Client: Which surface of the target does the antibody cover?

Consultant: A charged helical face and neighbouring loops of chorismate mutase from Methanomassiliicoccales. Every structure and effect here is computed, not measured.

Client: The target sequence is: MDLETLREEIRKKDSMIIELIAERTALAEEIAKVKIETNEPLRDLEVEKKVITRYIDEGVSKGLSADTMKTVASALITEAVESESRLMNEDSGNLPAIGNADRQHLADDDK

The starting antibody is: VH: QVQLQESGPGLVKPSQTLSLTCTVSGYTNFNLASDNWIRQHPGKGLEWIGYILSRRQINYNPSLKSRVTISRDTSKNQFSLKLSSVTAADTAVYYCAREKLVDWYWGQGTLVTVSS VL: DVVMTQSPLSLPVTLGQPASISCRSSQSVQDSDGDIFLEWFQQRPGQSPRLLIYGGSKRASGVPDRFSGSGSGTDFTLKISRVEAEDVGVYYCYQDLHFPYTFGQGTKLEIK

Computed backbone of the complex, before any changes:
């Protein structure tokens, strides 16, 4: 294959990747709706760590760089958390505390 | 390279409030960070004090919950610890530590002595 | 609280020989999906802790391959295949599945 043909094949792969990212982001919005209904926290450290570890493990098994997989996963988790944050109104000063901190601590952090 | 540095008084009197600040430098994005305080008593092991994930998600070790406050000031790239009503039992090296993704970044630690 | 119990608490080792440190948790630190929330930290004399192993068995960036972690559920092991002078320090296991997050007592590794 010549260079132009190989570049065409990359553009096709890029379109597939973008579509999958959009689908993944739509699922994150559905997750946010469930979190609103059940008053679940925005961030879930356990899930974040599991996703990162999975991307590293599966990527390395396919000959990809661990640092690259960490960057990709970080971007995807960031997109999901930001989308969920907007839907959950996490920046509102009157939202109740999650975790075991007092509500007064939340007011101090809002500044 | 991300760097953390604790600052605050090294000597605190009993019944006072211990107050420490961690300044984060380098690539300082709070995105996906878990910002922790951890202490080490003289000649002993490590004790997790608590973390802050966001303004709404803050958790403390129940053993300290009544006396501890952890907060963030994202405009200054800082997070802080306050521990009230200290006693000699609170004498320790205090570390700030950030977990981001699967990486851990620790400050150098600061000794806080509680003594009359 | 999940109690993390390390053994031995003191580990004198001849330079160049293997070392093994056990960590046992009072509750499983492996979740229902099989994911492990156990870390090993190294603290060299006069220094801050440094991550060695995450997820029970995965080496952190920049950690030499002479360090390995293994185990599941409640029983975990850190191994050093060939101890070097720079390995002197205290080793802690740490669980971050259950609040409050807890450390083991530490194992002091010394060259005898």
């Amino acid at each position: 294959m010549d260079l132009e043909t190989l570049r065409e094949e990359i553009r096709k792969k890029d379109s597939m990747i973008i579509e999958l990212i959009a689908e993944r982001t739509a699922l994150a919005e559905e997750i946010a709706k469930v979190k609103i209904e059940t008053n679940e926290p925005l961030r879930d450290l356990e899930v974040e760590k599991k996703v990162i570890t999975r991307y590293i493990d599966e990527g390395v098994s396919k000959g990809l760089s661990a640092d690259t997989m960490k960057t990709v996963a970080s971007a995807l988790i960031t997109e999901a958390v930001e989308s969920e944050s907007r839907l959950m109104n996490e920046d509102s000063g009157n939202l109740p505390a999650i975790g075991n901190a007092d509500r007064q601590h939340l007011a101090d952090d809002d500044k | 390279q991300v760097q953390l540095q604790e600052s605050g008084p090294g000597l605190v009197k009993p019944s006072q409030t211990l107050s420490l600040t961690c300044t984060v430098s380098g690539y300082t994005n709070f995105n996906l960070a878990s910002d922790n305080w951890i202490r080490q008593h003289p000649g002993k092991g490590l004790e997790w004090i608590g973390y802050i994930l966001s303004r709404r998600q803050i958790n403390y070790n129940p053993s300290l919950k009544s006396r501890v406050t952890i907060s963030r000031d994202t405009s200054k790239n800082q997070f802080s610890l306050k521990l009230s009503s200290v006693t000699a039992a609170d004498t320790a090296v205090y570390y700030c530590a950030r977990e981001k993704l699967v990486d851990w970044y620790w400050g150098q630690g600061t000794l806080v002595t509680v003594s009359s | 609280d999940v109690v993390m119990t390390q053994s031995p608490l003191s580990l004198p080792v001849t330079l160049g020989q293997p070392a093994s440190i056990s960590c046992r948790s009072s509750q499983s630190v492996q979740d229902s999906d099989g994911d492990i929330f156990l870390e090993w930290f190294q603290q060299r004399p006069g220094q801050s802790p440094r991550l060695l192993i995450y997820g029970g068995s995965k080496r952190a960036s920049g950690v030499p391959d002479r360090f390995s972690g293994s185990g599941s559920g409640t029983d975990f092991t850190l191994k050093i295949s060939r101890v070097e002078a720079e390995d002197v320090g205290v080793y802690y296991c740490y669980q971050d599945l259950h609040f409050p997050y807890t450390f083991g007592q530490g194992t002091k590794l010394e060259i005898k």

Consultant: Numbering is sequential along each chain. HC and LC mark the heavy and light chains; unmarked residues are the target's. The parent is the best design so far.

Client: What does HC S34D/D103G do?

Consultant: HC Ser34 rests against Leu45, and HC Asp103 pairs with Lys70. The mutant is predicted to diminish binding greatly. No reliable pose emerges; burying a charge beside leucine or losing the salt bridge could be responsible.

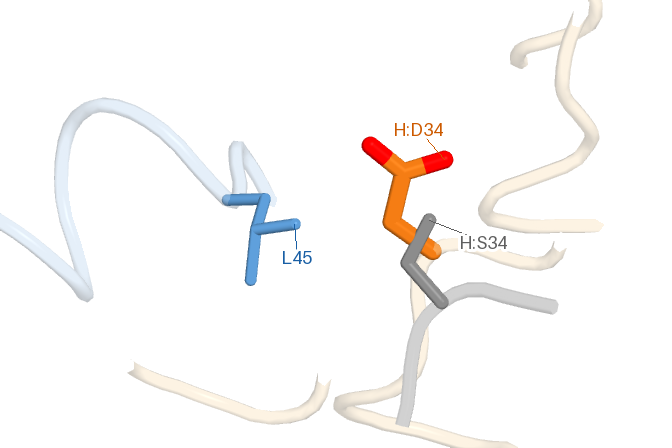
HC S34D by Leu45, with old side chains gray, new ones orange and target residues blue. In every panel, a dashed line is a polar contact in that particular model; only those that persist from model to model count as bonds in the text.

Client: And LC K58Y, in CDR-L2?

Consultant: The lysine lies against Thr53 and forms a salt bridge with Asp57. The swap is predicted to boost binding, so it carries forward. Tyrosine hydrogen-bonds to Asp57, keeps Thr53 and reaches Ile56, probably covering more nonpolar surface.

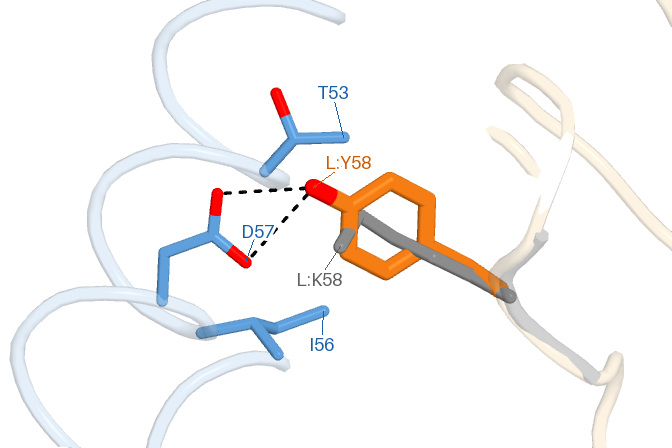
LC K58Y by Thr53, Ile56 and Asp57, with the old binder overlaid on the new pose.

Client: What about LC Y58N/L97E?

Consultant: LC Tyr58 holds that patch, while LC Leu97 grazes Glu46. The predicted effect is negative. Asparagine only brushes Ile56, and glutamate brings a like charge near Glu46; either could hurt.

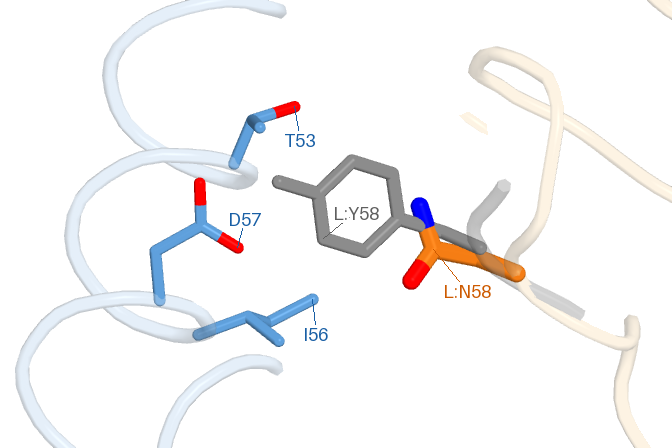
LC Y58N by Thr53, Ile56 and Asp57.

Client: HC L32H/A33K, in CDR-H1?

Consultant: HC Leu32 contacts Thr78 and Val81, its backbone bonding to Arg43, which HC Ala33 skims. The pair is predicted to diminish binding. Histidine trades Thr78 for packing on Arg43, and lysine gains nothing. Positive charge near that arginine may be unwelcome.

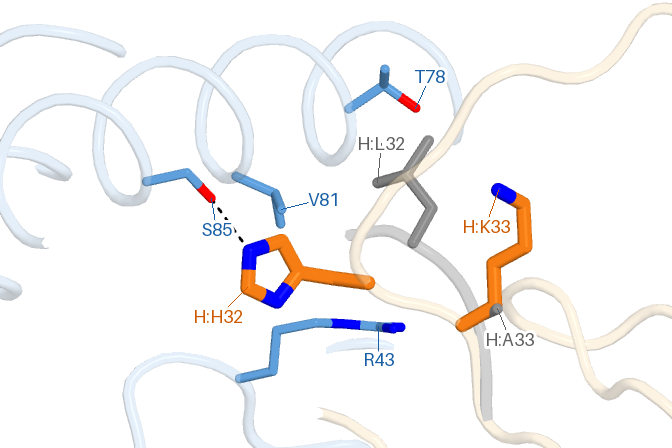
HC L32H/A33K by Arg43, Thr78 and Val81.

Client: HC K100Y, in CDR-H3?

Consultant: The lysine has no lasting target contact. Predicted binding is essentially unchanged. Tyrosine finds no partner in this parent either.

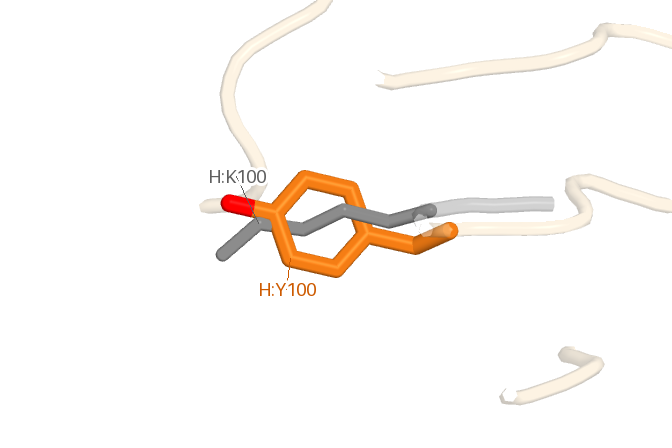
HC K100Y, with no target residue near enough to draw.

Client: How about HC I58F/L101Y?

Consultant: HC Ile58 touches Ala101 and Leu106 and pairs backbones with Asn100; HC Leu101 meets Glu48, Ser74 and Ile77. The predicted effect is neutral. Phenylalanine packs against Ala97, Ala101 and His105, shifting the backbone pairing to Ile98. Tyrosine adds Ile52 and hydrogen bonds to Thr78, but bonds lost elsewhere may offset this.

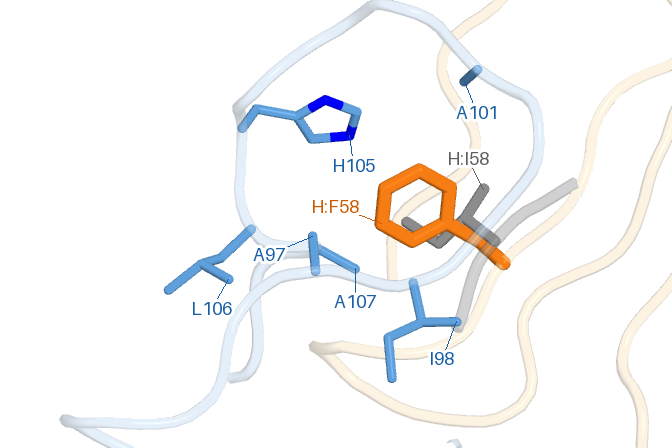
HC I58F by Ala97, Ile98, Ala101 and His105.

Client: HC N59L with LC D31Y?

Consultant: HC Asn59 hydrogen-bonds to the Asn100 backbone, and LC Asp31 pairs with Lys50. The predicted effect is strongly negative. The mutant has no dependable pose. Leucine cannot make that hydrogen bond, nor tyrosine that salt bridge, but their shares are unknown.

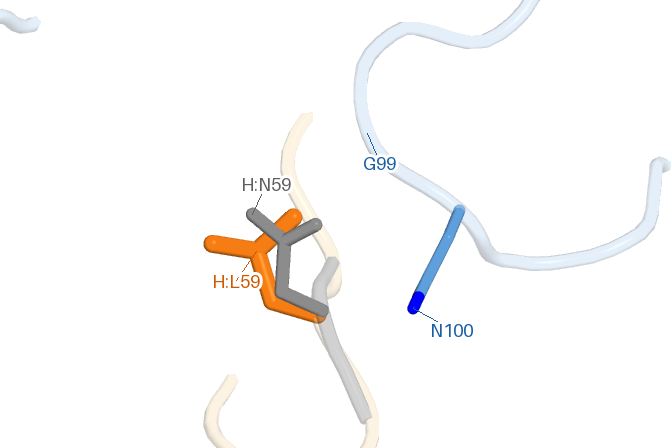
HC N59L by Gly99 and Asn100, overlaid on the parent's pose.

Client: HC S34T/E99A?

Consultant: HC Ser34 sits against Leu45, and HC Glu99 bridges to Lys49. These swaps are predicted to diminish binding. Threonine keeps Leu45 while alanine loses its partner, making the missing salt bridge the likelier cause.

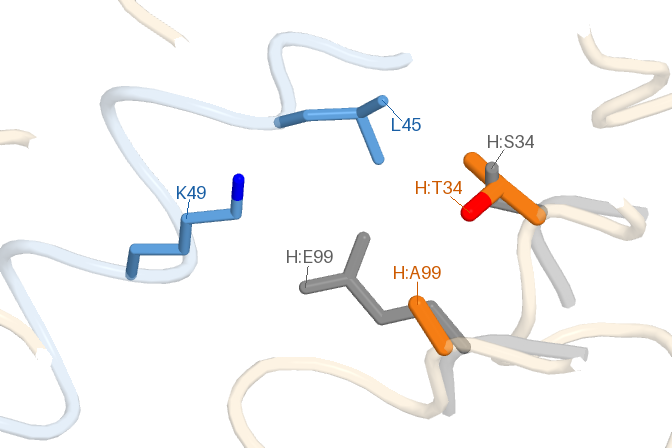
HC S34T/E99A by Leu45 and Lys49.

Client: What of HC R56L/Y60G with LC F37I?

Consultant: HC Arg56 bonds to Asn39, Pro96 and Ile98 and lies against Leu95. HC Tyr60 engages Asn100 and Ala101; LC Phe37 covers Glu46 and Lys50. The predicted effect is negative. The pose shifts, leucine touches only Leu106, and the other new residues lose contact. Smaller side chains probably leave these surfaces unsupported.

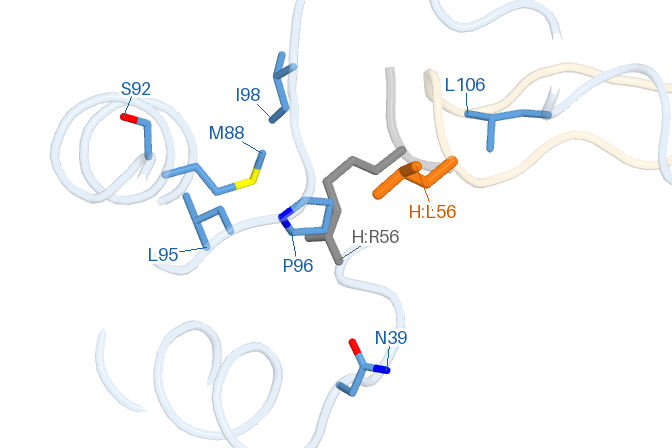
HC R56L by Asn39, Leu95, Pro96, Ile98 and Leu106.

Client: LC S61Y/L97F?

Consultant: LC Ser61 just reaches Lys70, and LC Leu97 just reaches Glu46. Predicted binding holds steady. Phenylalanine settles against Glu46 and tyrosine finds nothing, suggesting that bulk at these margins adds little.

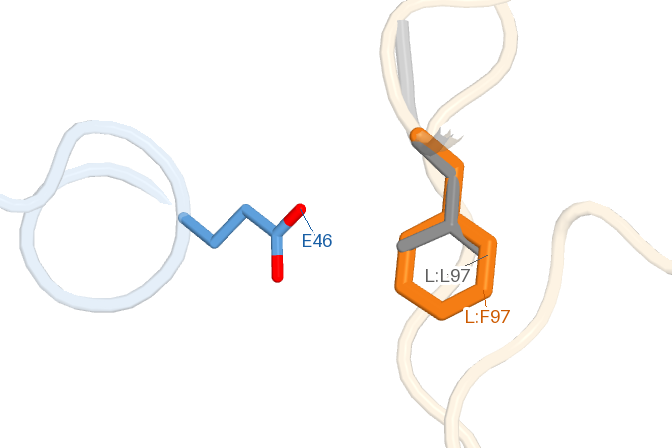
LC L97F by Glu46.

Client: HC N29L with LC D31S?

Consultant: HC Asn29 hydrogen-bonds to Glu82, and LC Asp31 has its Lys50 salt bridge. Together the swaps are predicted to diminish binding. Both interactions vanish, and leucine merely brushes Thr78 and Glu82. This second setback involving LC Asp31 hints that its charge matters.

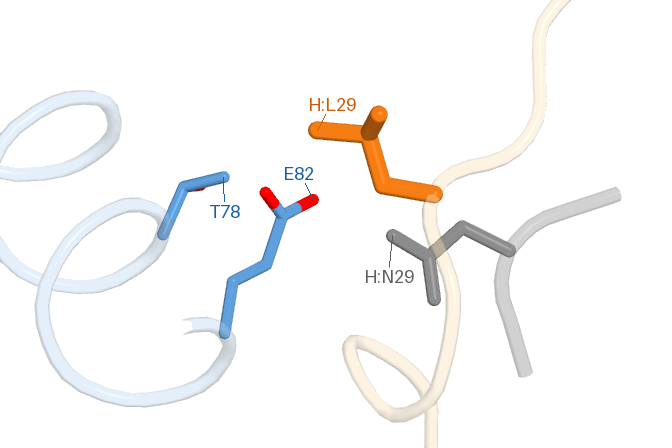
HC N29L by Thr78 and Glu82.

Client: HC V102Y with LC D35S?

Consultant: HC Val102 contacts Lys49 and Ile52, while LC Asp35 leans on Lys50. The predicted effect is positive, and this becomes the parent. Tyrosine stays on Lys49 and gains a backbone bond to Lys70, HC Leu101 takes over Ile52, and serine retains Lys50. Better CDR-H3 seating or less crowding of acids in CDR-L1 could explain it.

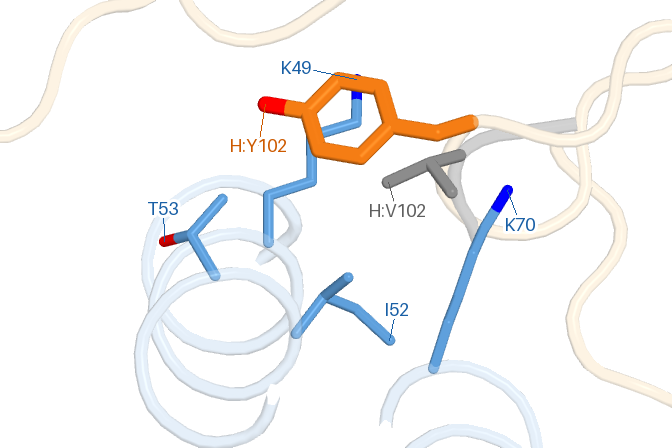
HC V102Y by Lys49, Ile52, Thr53 and Lys70.

Client: HC D35Q/K100Y with LC A60E?

Consultant: None of the old residues touches the target consistently. The mutant is predicted to boost binding, and all three swaps are kept. HC Tyr100 now hydrogen-bonds to Thr78, LC Glu60 pairs with Lys70, and HC Gln35 makes no steady contact. HC K100Y alone was neutral earlier, so any benefit from it may depend on the other changes.

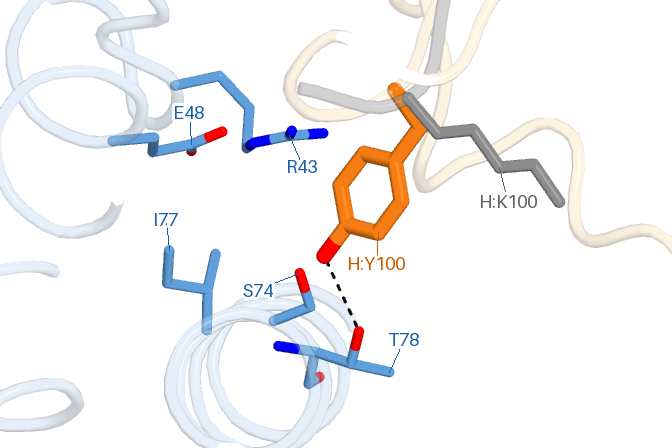
HC K100Y by Ser74, Ile77 and Thr78.

Client: HC S34A?

Consultant: In this parent, the serine has no regular target contact. The predicted effect is negligible. Alanine grazes Leu45, and the hydroxyl appears dispensable.

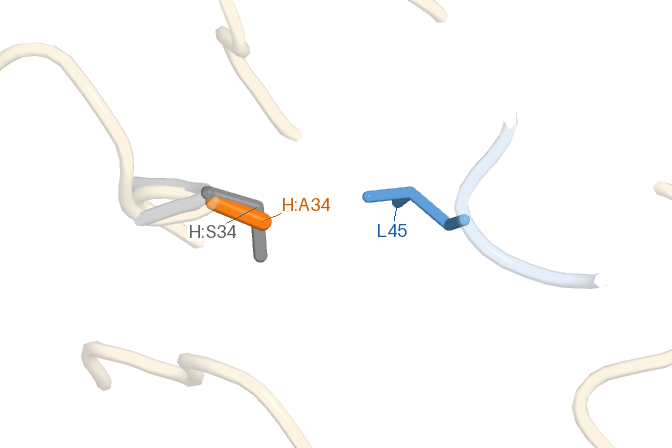
HC S34A by Leu45.

Client: HC L32T/D103L with LC Y58R?

Consultant: HC Leu32 lies on Thr78 and Val81, HC Asp103 pairs with Lys70, and LC Tyr58 spans Thr53, Ile56 and Asp57. The combination is predicted to diminish binding. Threonine keeps only the backbone bond to Arg43, and leucine loses Lys70. Arginine touches Ile56 and bridges to Asp57 but gives up Thr53. Any of these losses could contribute.

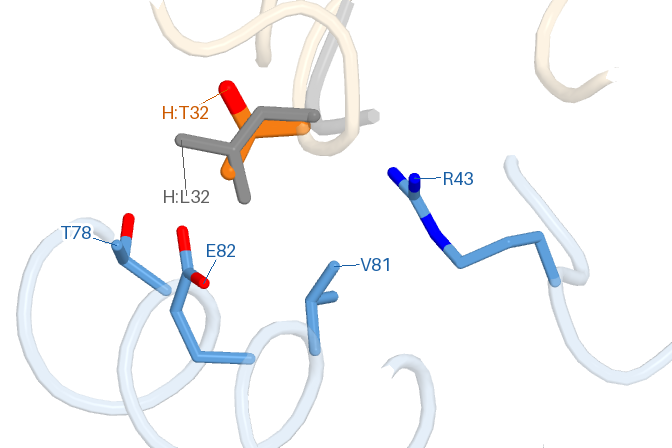
HC L32T by Arg43, Thr78 and Val81.

Client: HC S34V/L101N with LC E60A?

Consultant: HC Ser34 is out of contact, HC Leu101 nestles among Glu48, Ile52, Ser74 and Ile77, and LC Glu60 pairs with Lys70. Predicted binding stays level. Valine reaches Leu45, asparagine keeps Ile52 and bonds to Ser74, and alanine drops the salt bridge. Either that bridge matters little or the new contacts compensate.

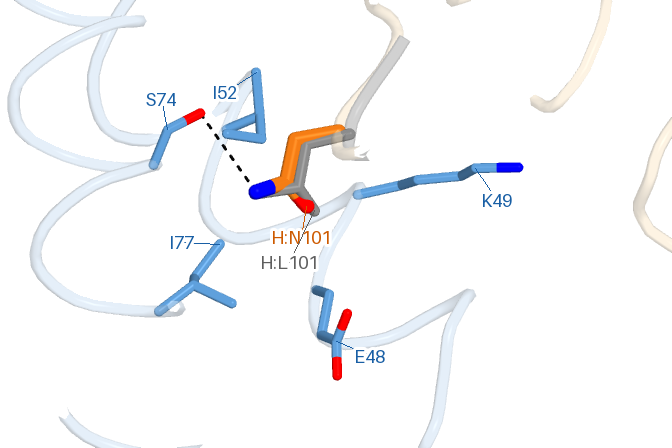
HC L101N by Glu48, Ile52, Ser74 and Ile77.

Client: HC S34A/N59H with LC F99L?

Consultant: Of these, only HC Asn59 holds the target, through the Asn100 backbone. The predicted effect is neutral. Histidine skims Gly99 and Asn100, alanine grazes Leu45, and leucine touches nothing steadily. The asparagine's hydrogen bond therefore seems expendable here, and its loss alone may not explain the earlier collapse.

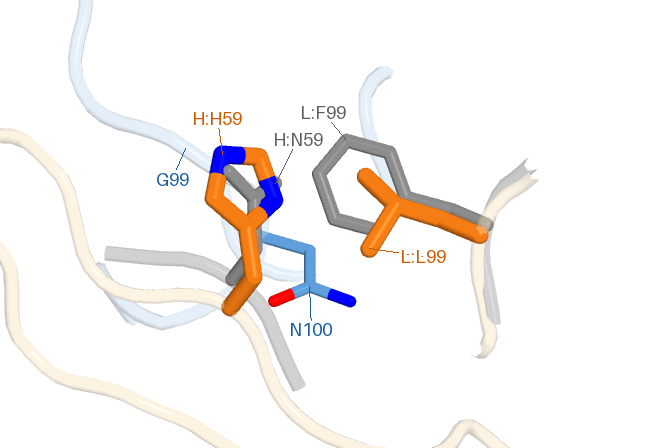
HC N59H and LC F99L, with the target's Gly99 and Asn100.

Client: Which design comes out best overall?

Consultant: The one carrying HC D35Q/K100Y/V102Y and LC D35S/K58Y/A60E. It has a confidently modelled interface and is predicted to boost binding greatly over the start.

Its sequence is: VH: QVQLQESGPGLVKPSQTLSLTCTVSGYTNFNLASQNWIRQHPGKGLEWIGYILSRRQINYNPSLKSRVTISRDTSKNQFSLKLSSVTAADTAVYYCAREYLYDWYWGQGTLVTVSS VL: DVVMTQSPLSLPVTLGQPASISCRSSQSVQDSDGSIFLEWFQQRPGQSPRLLIYGGSYRESGVPDRFSGSGSGTDFTLKISRVEAEDVGVYYCYQDLHFPYTFGQGTKLEIK

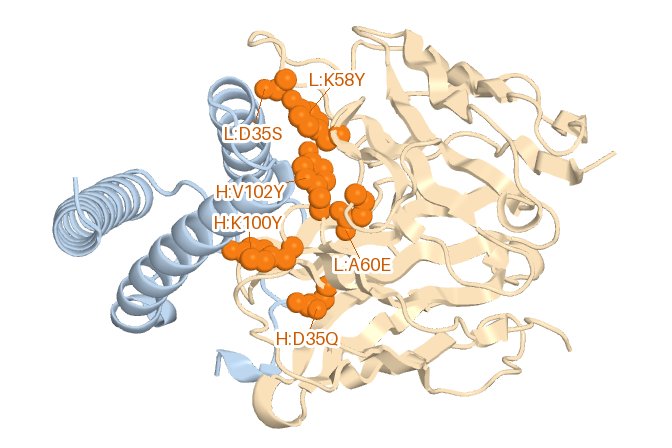
The final complex, target pale blue and binder pale orange, with changed side chains as orange spheres.

Client: So what does this target want from a binder?

Consultant: The predictions favor acids facing its lysines: HC Glu99 and LC Asp96 at Lys49, LC Asp31 and LC Asp33 at Lys50, and HC Asp103 at Lys70. They favor tyrosine at LC 58, combining packing on Thr53 and Ile56 with a hydrogen bond to Asp57; this is the only gain traced to a single swap.

The favored design also sets HC Leu32 against Thr78 and Val81, CDR-H3 tyrosines at Thr78 and Lys49, and LC Phe37 over Glu46 and Lys50. HC Arg56 through HC Tyr60 grip the loop around Ile98 and Asn100, largely through backbone hydrogen bonds. HC 101 seems tolerant, and HC 34 accepts small uncharged residues.

The predictions argue against removing the acids at HC 99, HC 103 or LC 31, shrinking the large contact residues at HC 56, HC 60, LC 37 or LC 58, and placing an acid beside Leu45 or Glu46. Those warnings come from combined swaps, so each individual cause remains an inference.